The target is an archaeal transcriptional regulator of the PadR-like family: MVELLKCTNKKGKKLGLITIYIFHTLKKKPKSGYEILSEIRQKCGNEWSPSKGTIYPLLKQLEQEQLIRIKNVGPRSKNIFELSPKGRRLLLSMCKEKKELKERFSYFRNLFADILGQEKMDIFNLILEIKETSITKSKKGEVKRILQNCLSKLKKIE

The starting design is a 66-residue minibinder: MKSLSEKLEELFEEMEEFSPEFTEEIKKEKEKLMKSGEKSEEEVIKEIAKLLFALFQFAEIILDAL

Co-folded model of the target and the binder:
């Protein structure tokens, strides 16, 4: 589903957004398919992630195209993937239309937020502002303590 | 005032101009949920909107990382 949303490079090569995420996250650290799924679910607020039936065939295809490769086999025969030099070069070439795509995705996200209702949007916007404010502060320990206290109080609401 | 169904259909028209393949898959998911009979149309529309909100938010996160 999200893989049908694509970026294009100067040569006209198109990659789906899940593929781009796979390249980006493997650039940082070798990972298993399960770890990639868990990251996506967490970033989507546990609302969505691709199924195993979507992600594992995609990983196999990318490995067969030599865009990722198996670095080693971890516990229970889990493949640990890494980004290949070919995959790294392709990732670096991607997304000439990045600004336009981001504006379009934000536009649609806001329209679907209207369908979900104003109250949920007010809470969501506040959470985004808290995140952006928290990132800018130098006293990270104090920020963390405040957020933990906030979370504790929210959990007590019936 | 527009109903939730009318709002969603207008959004699907805009999404189809942007990505017909993605929109078709979302429409199939909506039809699948409607056929289950477990939820009202309004509940299905809100489930689809929640899914799309999360997908576009994730897409923005990916683009910010590039």

The site is largely helical and hydrophobic. Binder helix 1 lies against target F108, L111, F112 and I115, while helix 2 meets the target's N-terminus. Helix 3 contacts both the target stretch from K98 to L116 and a surface that includes target Y21, H24 and W48. All structures and changes in binding described here come from computation, not experiment.

Each trial mutates the parent sequence, the best binder so far, and is compared with it.

## Trial 1

M to V at position 15 and K to G at position 50 make predicted binding much weaker. Binder M15 rests on target F108 and F112, whereas valine only grazes F112. Glycine gives up a salt bridge to target E47 and may also destabilize helix 3.

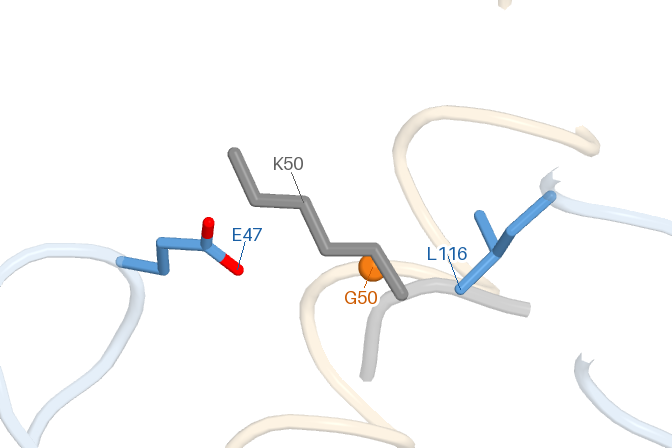
K to G at position 50 near target E47 and L116, with the old side chain gray, the new one orange and target residues blue. In every panel, a dashed line is a polar contact in that particular model; the text counts only contacts that most of the models share.

## Trial 2

With E to G at position 14 and M to L at position 15, computed binding goes down. Glycine cannot keep the hydrogen bond to target Y107. Leucine, though still hydrophobic, retains target F108 but loses F112 as the binder shifts.

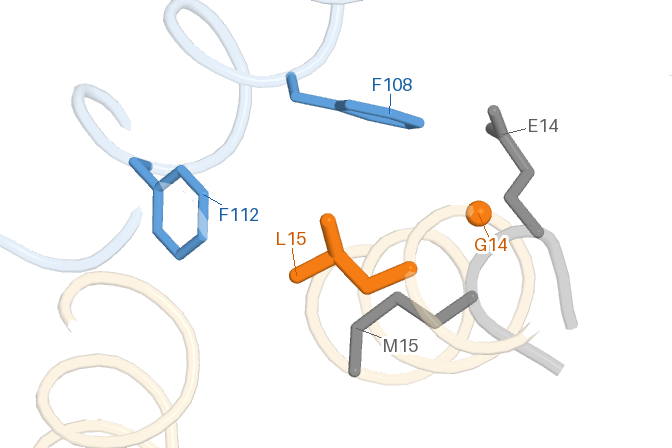
E to G at position 14 and M to L at position 15 near target F108 and F112, with the old binder overlaid on the new pose.

## Trial 3

L to V at position 55, F to M at position 56 and L to Q at position 66 are together predicted to be harmful. Each reduces nonpolar contact: valine loses target M1, methionine loses target L5, and polar glutamine only brushes the area where leucine sat against target I20, C95 and K98.

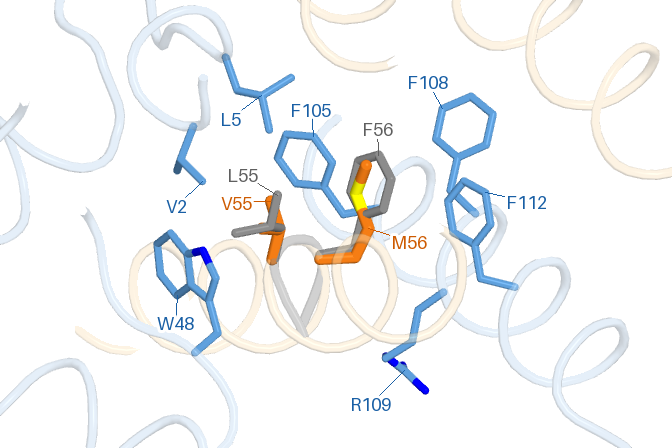
F to M at position 56 and L to V at position 55, with target V2, L5, W48 and F108.

## Trial 4

A variant with S to I at position 19, L to F at position 51 and E to I at position 60 scores below the parent sequence. In a shifted pose, the new ring extends beyond target W48 to I40 and C44. However, binder I19 finds no steady partner and I60 cannot form the salt bridge to target R109, which may outweigh the added packing.

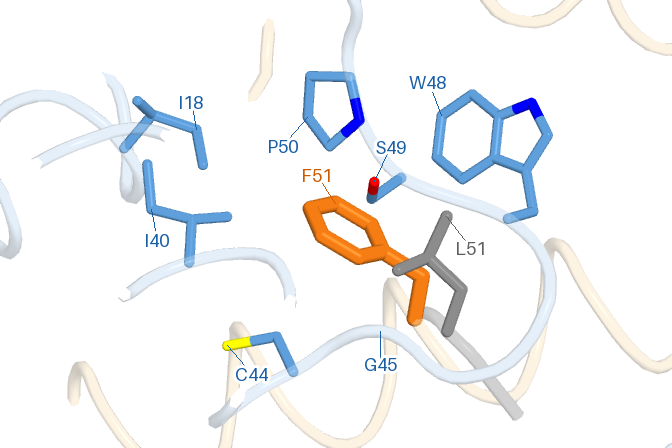
L to F at position 51 near target I40, C44 and W48, with the old binder overlaid on the new pose.

## Trial 5

L to Y at position 11, L to F at position 52 and E to I at position 60 send computed binding sharply down. The variant cannot be placed reliably, so its contacts are unknown. Both original leucines touch target F112, where larger rings might crowd each other.

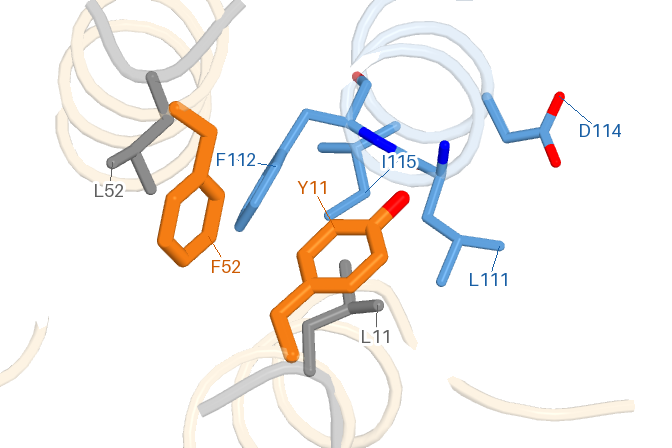
L to Y at position 11 and L to F at position 52, overlaid on the earlier pose near target L111, F112 and I115.

## Trial 6

After E to Q at position 14, M to I at position 15 and E to W at position 60, predicted binding is weaker. The pose shifts, glutamine hydrogen-bonds to target R104 instead of Y107, and isoleucine loses target F108. Tryptophan reaches target K102 and L128 but lacks the charge that paired with target R109.

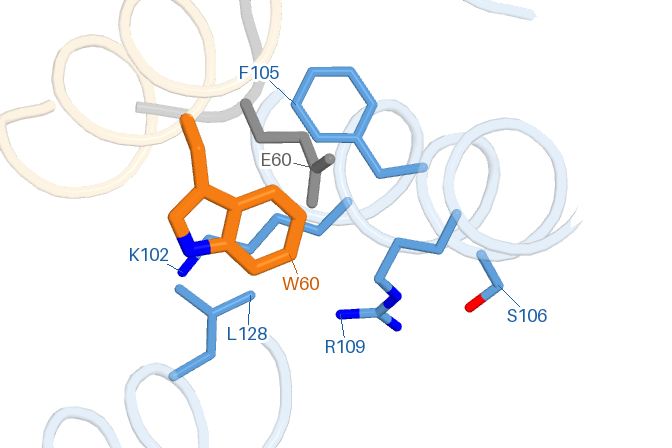
E to W at position 60, with target K102, F105, R109 and L128.

## Trial 7

L to N at position 11 with E to T at position 29 is predicted to be very harmful. Binder L11 spans target L111, F112 and I115, while asparagine keeps only L111. Since binder E29 hardly touches the target, placing a polar amide on that hydrophobic patch is the likelier cause.

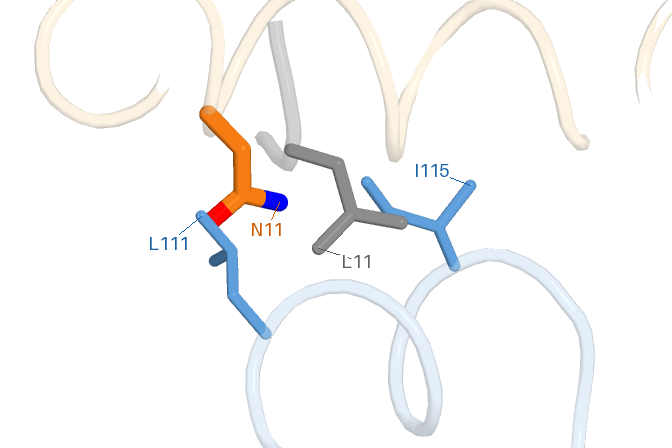
L to N at position 11 near target L111 and I115, with the old binder overlaid on the new pose.

## Trial 8

M to S at position 15 and A to L at position 59 lower computed binding. Leucine keeps target F105 and adds L17, but serine gives up most of methionine's contact with target F108 and F112. Uncovering those rings may cost more than the leucine gains.

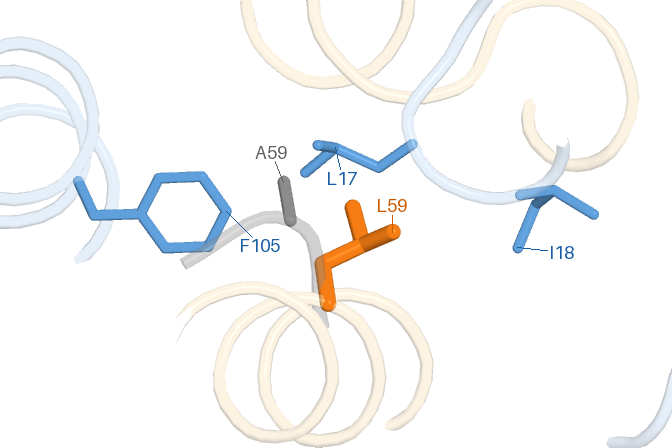
A to L at position 59, with target L17, I18 and F105.

## Trial 9

The combination of K to I at position 50, L to R at position 51 and D to I at position 64 scores below the parent sequence. Arginine still lies against target W48, but the isoleucines remove salt bridges to target E47 and K102, a plausible source of the decline.

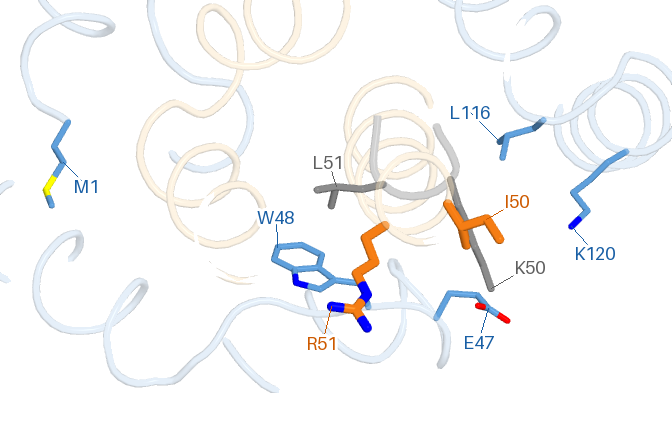
K to I at position 50 and L to R at position 51, with target E47, W48 and L116.

## Trial 10

L to K at position 8, L to I at position 11 and A to R at position 49 leave predicted binding far weaker. Lysine meets target I115, and isoleucine keeps leucine's partners. Binder A49 fits against target F112, I115 and L116, whereas arginine retains only L116. Its bulk and charge may drive the accompanying shift in pose.

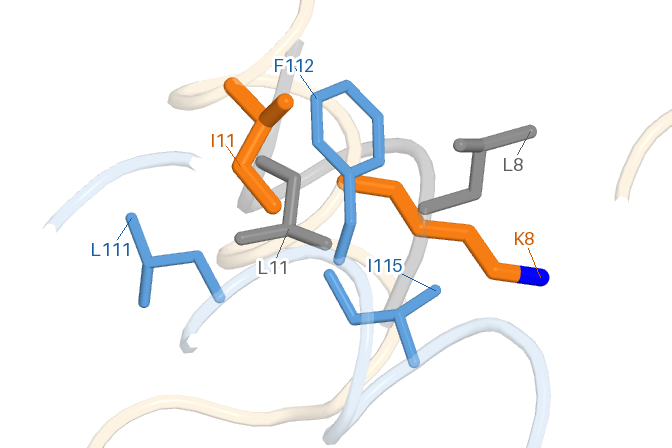
L to I at position 11 and L to K at position 8, with target L111, F112 and I115.

## Trial 11

K to E at position 7 and A to M at position 65 are predicted to be helpful. Position 7 only skims target I115 either way. Alanine touches just target H24, while the longer methionine also reaches Y21 and K43, suggesting that it fills unused space. Both mutations enter the parent sequence.

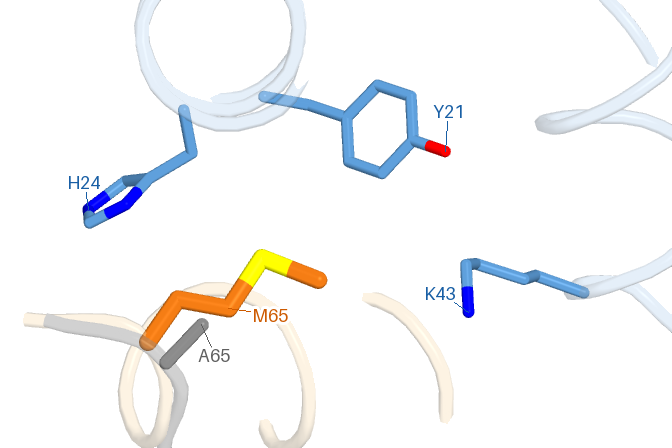
A to M at position 65, with target Y21, H24 and K43.

## Trial 12

With E to K at position 7, E to Q at position 60 and I to E at position 61, computed binding goes down steeply. The restored lysine meets target D114 and I115, and binder E61 grazes target K43. Glutamine is about glutamate's size yet loses target S106 and R109, hinting that charge matters at position 60.

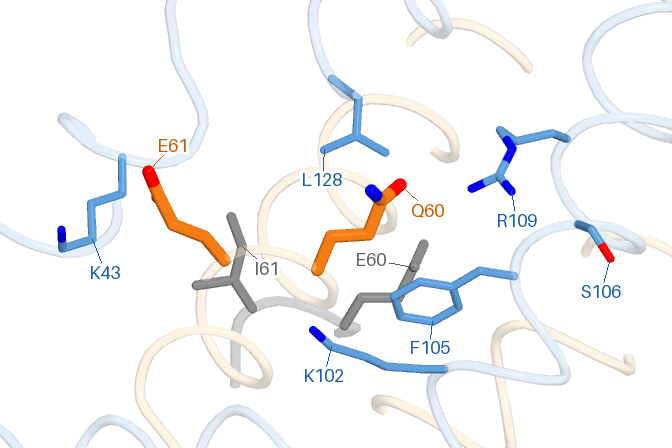
E to Q at position 60 and I to E at position 61, with target K43, F105, S106 and R109.

## Trial 13

S to E at position 19 plus F to L at position 53 scores far below the parent sequence. Glutamate hydrogen-bonds to the backbone of target L17, while position 53 trades target R109 and A113 for F112, M121 and F124. The binder shifts, and the contacts lost by its E14, M15 and F18 may outweigh the new ones.

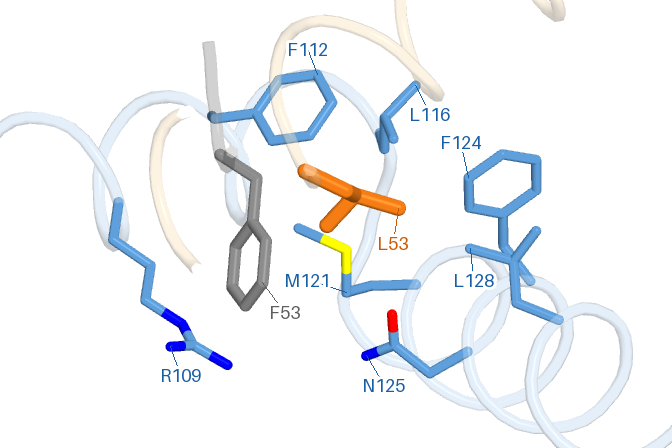
F to L at position 53, with target R109, F112, M121 and F124.

## Trial 14

L to M at position 11, I to A at position 45 and L to I at position 63 make predicted binding stronger. Methionine keeps the same hydrophobic partners, position 45 has no steady contact either way, and binder I63 adds target K98. Binder L4 and L8 also settle against target I115 and F112, respectively. No single mutation can be credited, and all three are carried forward.

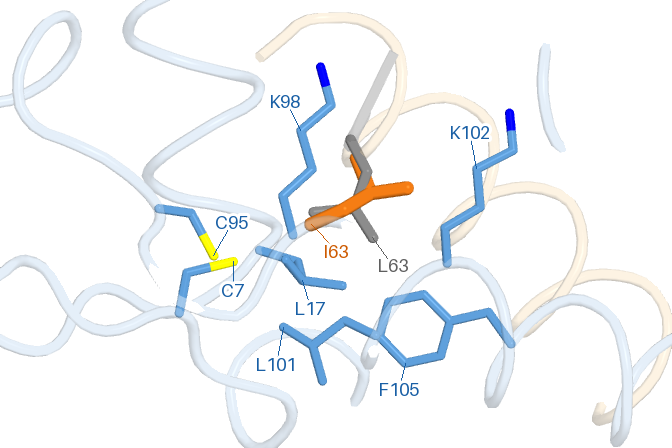
L to I at position 63, with target K98, L101, K102 and F105.

## Trial 15

K to S at position 50 and F to Y at position 56 are predicted to be strongly harmful. Serine loses target L116. Tyrosine keeps phenylalanine's partners and adds a hydrogen bond to target R109, though this may not repay the cost of burying a hydroxyl among target F105, F108 and F112.

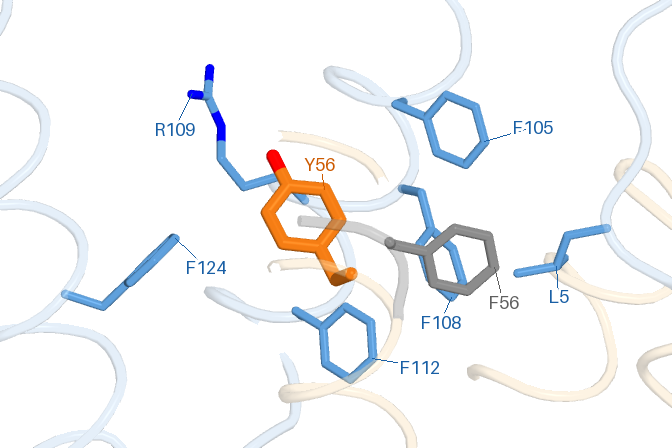
F to Y at position 56, with target F105, F108, R109 and F112.

## Trial 16

M to L at position 11, M to F at position 15 and F to Y at position 56 take computed binding far down. Leucine adds target F108, binder F15 loses target F112, and tyrosine again bonds to target R109. The pose shifts, perhaps to accommodate the bulkier side chains, and binder E14 loses its hydrogen bond to target Y107.

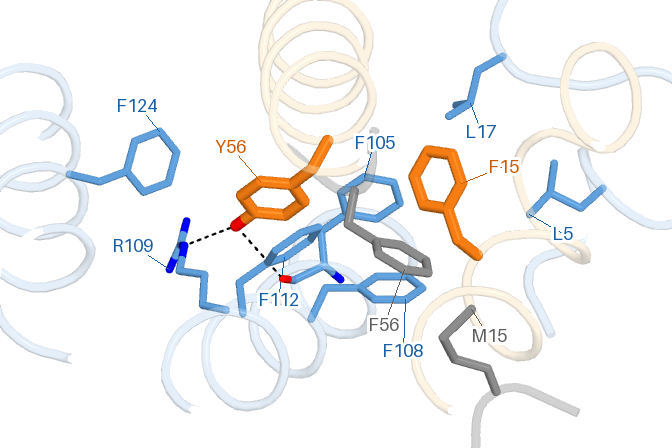
F to Y at position 56 and M to F at position 15, with target F108, R109 and F112.

## Trial 17

With I to L at position 26, L to R at position 51 and F to Y at position 56, predicted binding is much weaker. Binder L26 keeps target M1, but arginine leaves target W48 and tyrosine exchanges target F108 for F124. Every variant with this tyrosine falls sharply, which implicates the hydroxyl without isolating it.

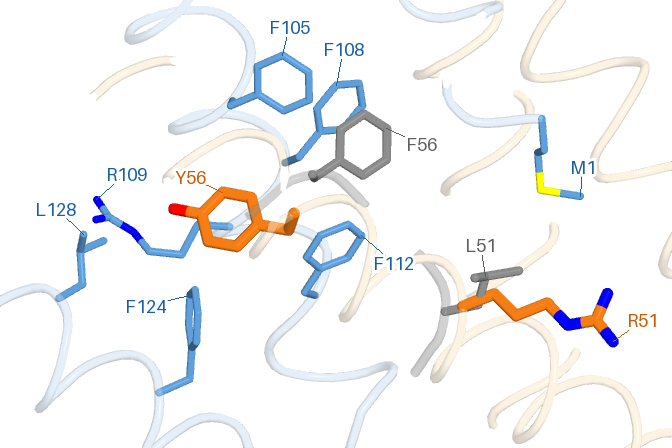
F to Y at position 56 and L to R at position 51, with target M1, F108, F112 and F124.

## The resulting design

The best design overall comes from trial 14: MKSLSEELEEMFEEMEEFSPEFTEEIKKEKEKLMKSGEKSEEEVAKEIAKLLFALFQFAEIIIDML

Its predicted binding is far stronger than the starting design's. It carries K to E at position 7, L to M at position 11, I to A at position 45, L to I at position 63 and A to M at position 65.

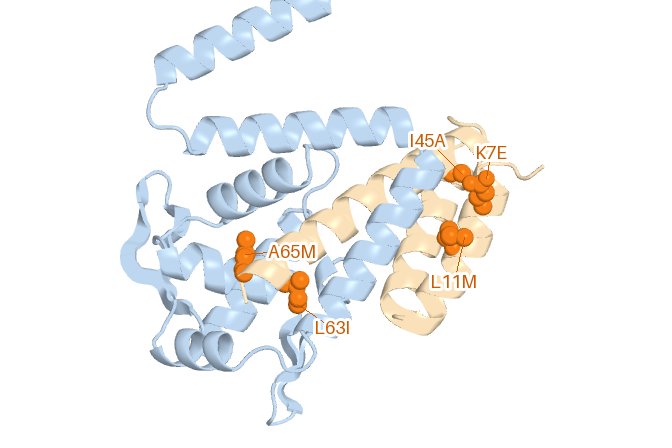
The final complex, with the target pale blue, the binder pale orange and mutated side chains as orange spheres.

Because mutations come in groups, preferences at single positions are inferences. On binder helix 1, the predictions favor methionine or leucine at 11 and methionine at 15 to cover the patch around target F112, with glutamate at 14 facing target Y107. On helix 3, they favor a small residue at 49, phenylalanines at 53 and 56, and acidic residues at 60 and 64 opposite target R109 and K102. Nonpolar side chains at binder positions 51, 55, 63, 65 and 66 extend the interface, alongside the untested F18, F58 and I62.

The predictions disfavor polar or bulkier groups near target F108 and F112, and extra packing bought at the expense of salt bridges. They favor modest hydrophobic adjustments that preserve the pose.